User: The target is a bacterial lipoyl-binding domain-containing protein, possibly just one domain of it.

Target sequence: MPGVIVEVRVEPGQEVAKGDILLILEAMKMQNEIRAADAGVVSAVHVAAHDTVGGGDKLVEFAPAAAAEE

Starting minibinder: SDNSLTVTLGRPDGPSITITSRPLEDADEDDLEGIEVEATDIDDNTVELTLTNRDDDEEESLSITVPVDNASDYQAYAERN

Co-folded model of the target and the binder:
Amino acid sequence: MPGVIVEVRVEPGQEVAKGDILLILEAMKMQNEIRAADAGVVSAVHVAAHDTVGGGDKLVEFAPAAAAEE
Amino acid sequence: SDNSLTVTLGRPDGPSITITSRPLEDADEDDLEGIEVEATDIDDNTVELTLTNRDDDEEESLSITVPVDNASDYQAYAERN
Repeated sequence: MPGVIVEVRVEPGQEVAKGDILLILEAMKMQNEIRAADAGVVSAVHVAAHDTVGGGDKLVEFAPAAAAEE
Repeated sequence: SDNSLTVTLGRPDGPSITITSRPLEDADEDDLEGIEVEATDIDDNTVELTLTNRDDDEEESLSITVPVDNASDYQAYAERN
């Protein structure tokens, strides 16, 4: 069992800035903050707090760059 | 610095996604040094970023799937703070 979601800080449609925390999960004796590398718009959120996640599970998706150009 | 590990999945000109990891209360600095990072191209637009603890008896790992514009341009690296 690779990890457990502690907190999700974004919703679909939400704008995020570079460095914003998207979610926090615990795995490998670590608290792992997953952050946006660039500004963007979240298109999907596949997890919720307290969910157990496995390898390859999608967590958060961003809108395609062409859609974000508007 | 907070004794943390920052893993970046990016290309030579800049990062695409960042993971910042901090040890839980019962872990120490050695646990961070045992973490290996690998990026695997699932397809042209999908990279799997895997963090593996090689020093753990079970070699526990964390994998996330990252959508990208060209998987072959991306690689992962870690920086300890």

Where does the binder sit?

Reply: Its strand 2 pairs with the target strand running from Gln31 to Arg35. Nonpolar binder side chains gather around the target's Met28 and Met30, while strand 5 reaches target Leu25, Gly56 and Leu59. All structures and outcomes here come from computational prediction and scoring of the interface, not from measurement.

User: What happens with arginine in place of both Pro67 and Glu79, in binder strands 5 and 6?

Reply: The modelled interface improves greatly, making this the working design. Pro67 has no steady target contact, whereas Arg67 forms a backbone hydrogen bond with target Phe62. Proline lacks an amide hydrogen, so removing it plausibly extends strand pairing. Binder Ser16, Ile17 and Asn53 also gain contacts. Position 79 has no steady contact either way, though neither change is tested alone.

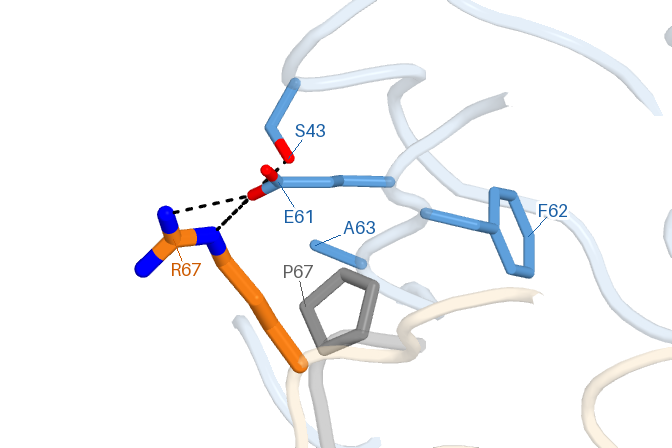
Arginine (orange) in place of Pro67 (gray, old binder overlaid on the new pose), near target Glu61, Phe62 and Ala63 (blue). Throughout, dashed lines are the polar contacts of just the one model drawn; a bond that most other predictions lack is treated as absent in the text.

User: How about tyrosine in place of Arg22, glutamine in place of Asp56, phenylalanine in place of Ile64 and leucine in place of Arg67?

Reply: This scores far below the working design. Tyr22 and Leu67 keep their backbone bonds, and Phe64 adds contact with target Leu59. Neutral Gln56, however, loses its loop's salt bridge to target Lys29, which may contribute.

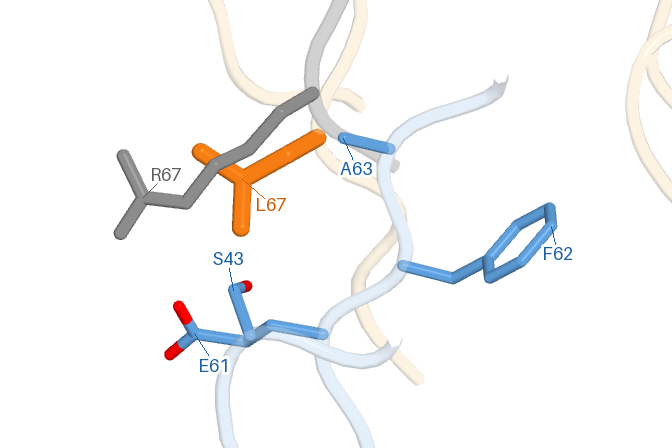
Leucine in place of Arg67, beside target Glu61, Phe62 and Ala63.

User: And lysine in place of both Ile17 and Glu60, with tyrosine in place of both Asn53 and Leu62?

Reply: The modelled interface deteriorates sharply, and the binder cannot be placed reliably. In the working design, Ile17 touches target Ile34 and Phe62, and Leu62 meets target Leu25 and Met28. Charged or polar groups may suit those greasy patches poorly.

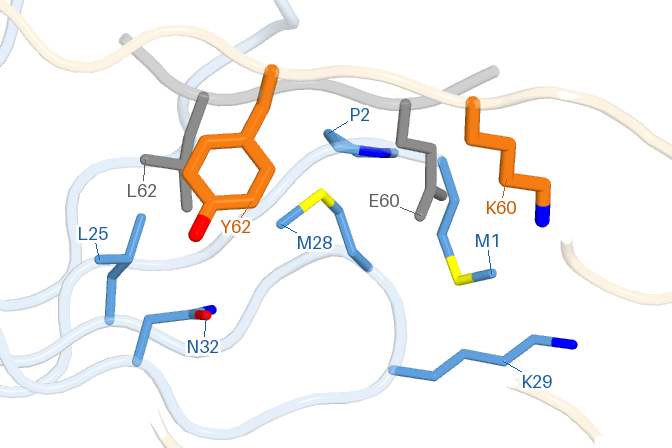
Tyrosine in place of Leu62 and lysine in place of Glu60, overlaid on the earlier pose near target Met1, Leu25 and Met28.

User: What about alanine in place of Ile35, valine in place of Leu51, tryptophan in place of Asp56 and lysine in place of Arg67?

Reply: It scores far below the working design. Shortening Ile35 in strand 3 removes its contact with target Met28 and Met30, and Trp56 trades the Lys29 salt bridge for contact with Met28. Either loss could matter. Position 51 still only grazes the target, and Lys67 retains the backbone bond.

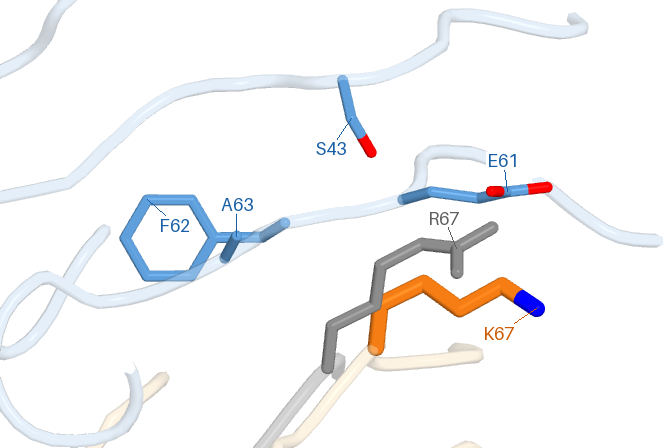
Lysine in place of Arg67, near target Glu61 and Phe62.

User: What does phenylalanine in place of Leu62 do in strand 5?

Reply: The modelled interface improves, and the change is kept. The ring retains leucine's contacts with target Leu25 and Met28, leaves Asn32, and reaches the target's Ala27 and Leu59, probably filling this nonpolar patch better. Binder Ser61 also gains a backbone bond to target Gly56, and binder Asp31 a salt bridge to Lys29.

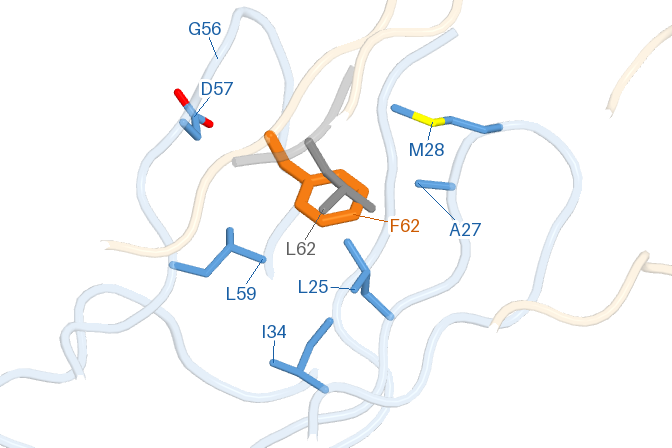
Phenylalanine in place of Leu62, among target Leu25, Ala27, Met28 and Leu59.

User: And next door, histidine in place of Ser63?

Reply: The modelled interface deteriorates badly. Histidine keeps serine's backbone bonds with target Asp57 and Leu59 and adds a hydrogen bond to Gly56, but binder Ile64 loses touch with target Val60. The extra bulk may strain the strand pairing, though the contacts hardly explain so large a drop.

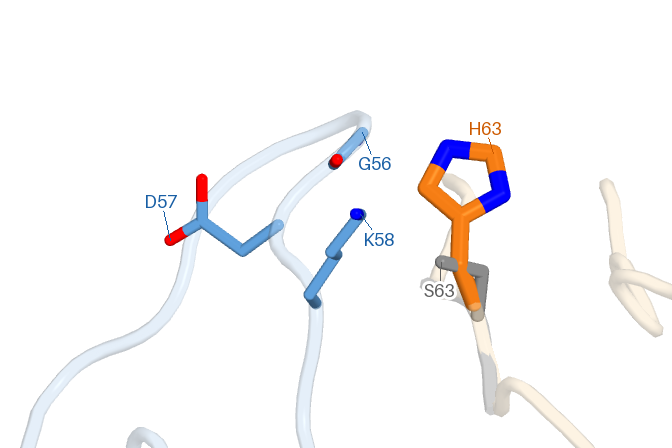
Histidine in place of Ser63, by target Gly56, Asp57 and Lys58.

User: Suppose we take leucine in place of both Pro23 and Ser63, histidine in place of Ala27 and glutamate in place of Asp31?

Reply: That scores far below the working design, with no trustworthy pose to inspect. The original Pro23, Ala27 and Asp31 lie by target Lys29. Enlarging Ser63 again is a suspect, but the cause is not isolated.

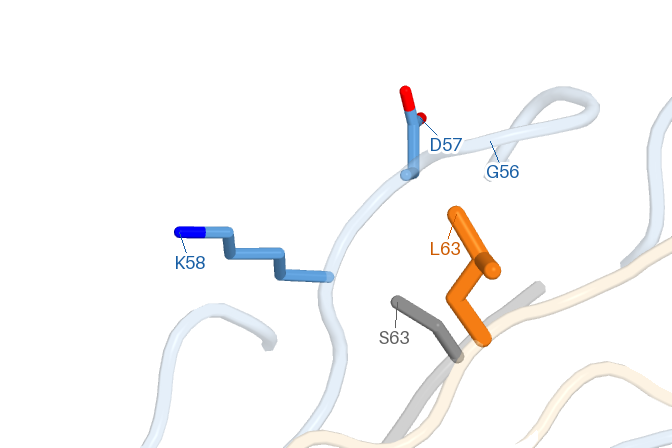
Leucine in place of Ser63, by target Gly56, Asp57 and Lys58.

User: What of lysine in place of Leu24, isoleucine in place of Leu32, phenylalanine in place of Ile35 and threonine in place of Ser63?

Reply: The modelled interface deteriorates steeply. Lys24, in a loop, gains a salt bridge to target Glu26, positions 32 and 35 still touch Met30, and Thr63 keeps the strand pairing. Yet binder Ser21 loses contact with Met30, and Glu60 its hydrogen bond to Met28, suggesting a poorer fit around those target methionines.

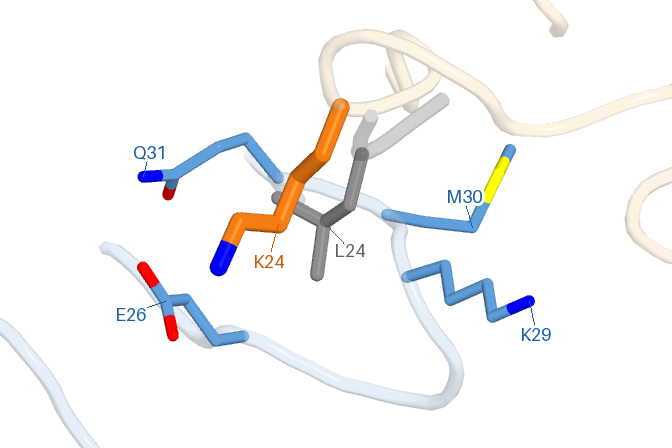
Lysine in place of Leu24, near target Glu26, Lys29 and Met30.

User: How do tyrosine in place of Ile17 and phenylalanine in place of Asn53 fare, in strands 2 and 4?

Reply: They score far below the working design, and no dependable pose emerges. Ile17 ordinarily rests against target Phe62, and Asn53 against Met28. Both rounds with a ring at position 53 end this way, hinting at crowding, but both also alter position 17.

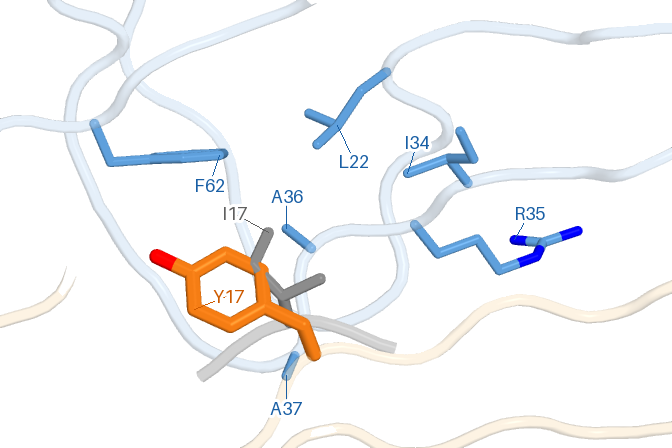
Tyrosine in place of Ile17, near target Leu22, Ile34 and Phe62.

User: And glycine in place of the binder's loop residue Ala27?

Reply: It scores about level, so alanine stays. Contact with target Lys29 fades without the methyl group, and binder Asp31 loses its salt bridge there, suggesting neither is essential.

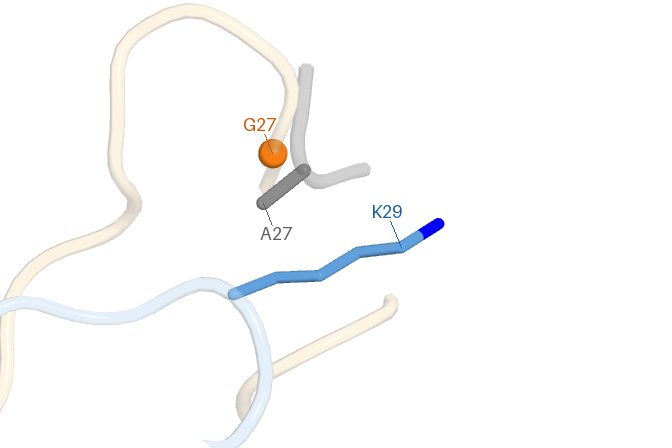
Glycine in place of Ala27, beside target Lys29.

User: What about glycine in place of Asp13, valine in place of Ser16 and glutamate in place of both Asp26 and Asp69?

Reply: This scores above the working design and replaces it. In strand 2, Val16 keeps serine's backbone bond to target Ala37 and its contact with Pro64; valine's preference for strands may help. Loop positions 13 and 26 still lack steady contacts, and position 69 loosens against target Ala67. Binder Arg11 gains a salt bridge to target Asp38. No single change can take the credit.

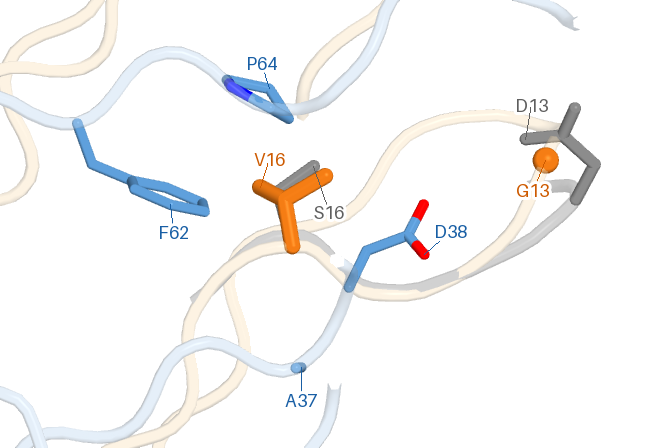
Valine in place of Ser16 and glycine in place of Asp13, with target Ala37, Asp38 and Pro64.

User: Does glutamate in place of Thr18 matter in strand 2?

Reply: The modelled interface is essentially unchanged, and threonine stays. Both residues bond to target Arg35 through the backbone, and the added charge forms no salt bridge.

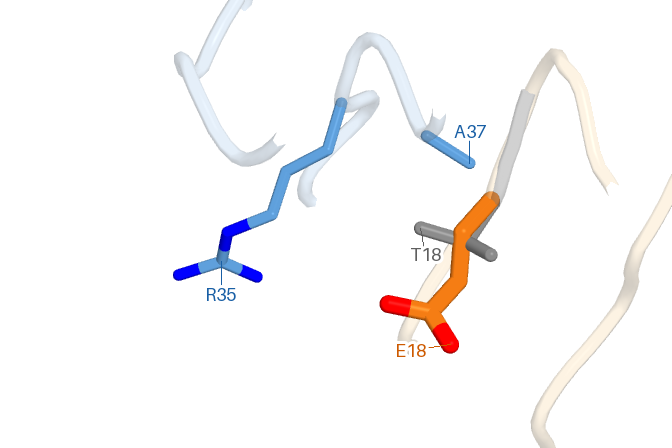
Glutamate in place of Thr18, near target Arg35 and Ala37.

User: And aspartate in place of Glu48, threonine in place of Asn53, leucine in place of Ser61 and tyrosine in place of the binder's Phe62?

Reply: The modelled interface deteriorates greatly, and the binder shifts. Tyr62 leaves target Leu25, Met28 and Leu59, touching Met1 and Ala27, perhaps because its hydroxyl is costly to bury. Leu61 loses serine's bonds to target Gly56, Thr53 loses Met28, and Asp48 no longer brushes Lys58, so the blame may be shared.

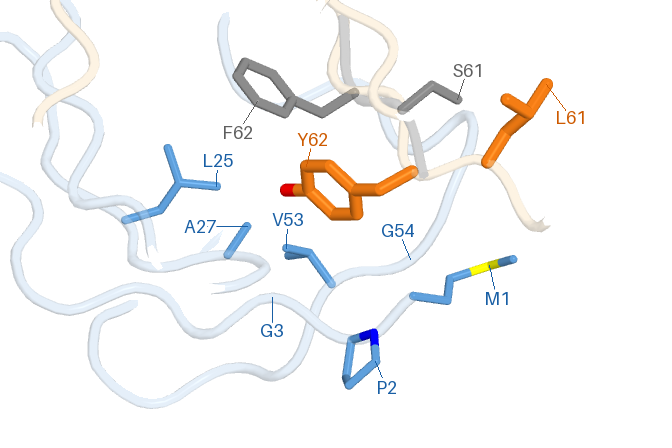
Tyrosine in place of Phe62 and leucine in place of Ser61, with the old binder overlaid on the new pose, near target Met1, Leu25 and Ala27.

User: What if glutamate in place of Thr18 comes with leucine in place of Pro23?

Reply: The pair scores about the same as the working design and is not kept. The backbone bond to target Arg35 persists, and leucine, like proline, only skims Lys29 and Met30. Leu23 alone therefore seems unlikely to explain the earlier loss of a pose.

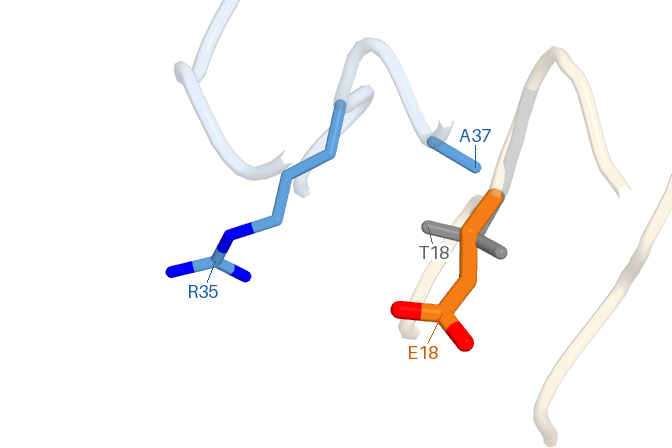
Glutamate in place of Thr18, beside target Arg35 and Ala37.

User: How about leucine in place of Ile17 and isoleucine in place of Thr65?

Reply: The modelled interface holds steady, so the working design stands. Position 17 swaps target Phe62 for Ile34, another nonpolar partner. Ile65 preserves strand 5's backbone bonds to target Val60 and Phe62 and adds contact with Lys58, without evident benefit.

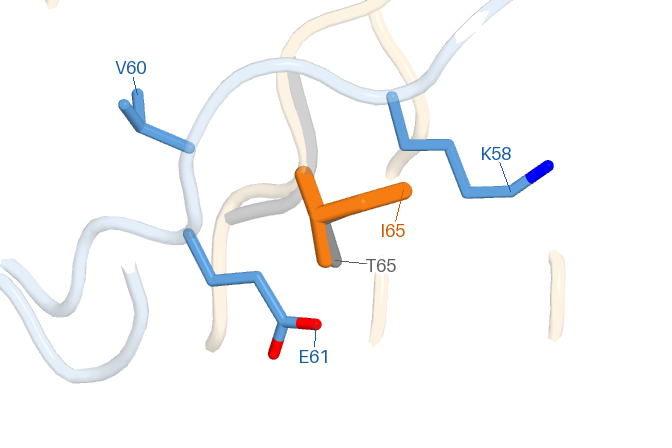
Isoleucine in place of Thr65, near target Lys58, Val60 and Glu61.

User: And threonine in place of Arg22, together with isoleucine in place of Thr65?

Reply: This scores roughly level and is not carried forward. Thr22 keeps arginine's backbone bond to target Gln31, and Ile65 behaves as before. Both positions appear to work mainly through the backbone.

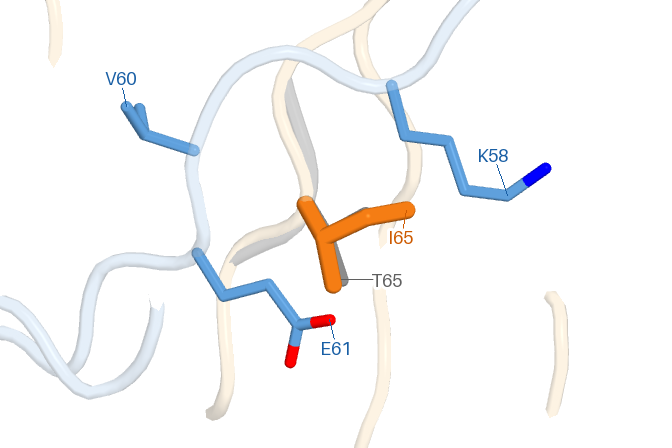
Isoleucine in place of Thr65, beside target Lys58, Val60 and Glu61.

User: Which design comes out best?

Reply: The working design, which scores far above the start: SDNSLTVTLGRPGGPVITITSRPLEEADEDDLEGIEVEATDIDDNTVELTLTNRDDDEEESFSITVRVENASDYQAYARRN

It carries Gly13, Val16, Glu26, Phe62, Arg67, Glu69 and Arg79, and its interface is predicted with confidence.

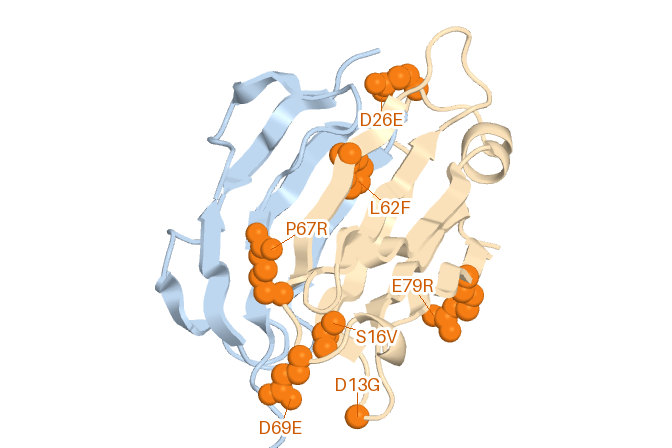
The final complex, with the target pale blue, the binder pale orange and side chains that differ from the start as orange spheres.

User: What does this target want from a binder?

Reply: The predictions favor backbone pairing along binder strands 2 and 5, with nonpolar packing between them. They prefer phenylalanine at binder position 62, against target Leu25, Ala27, Met28 and Leu59, and apparently a residue able to continue the strand at 67. The best design keeps aliphatic side chains at 17 and 19 against target Phe62 and Ile34, and at 24, 32 and 35 around Met28 and Met30. Binder positions 18, 22, 23 and 65 tolerate some variation.

The predictions also favor keeping the small serine at binder position 63, where histidine alone is very costly. With less certainty, because these changes come in groups, they argue against lysine or tyrosine at 17, resizing Ile35, rings at 53, removing the charge at 56 and tyrosine at 62.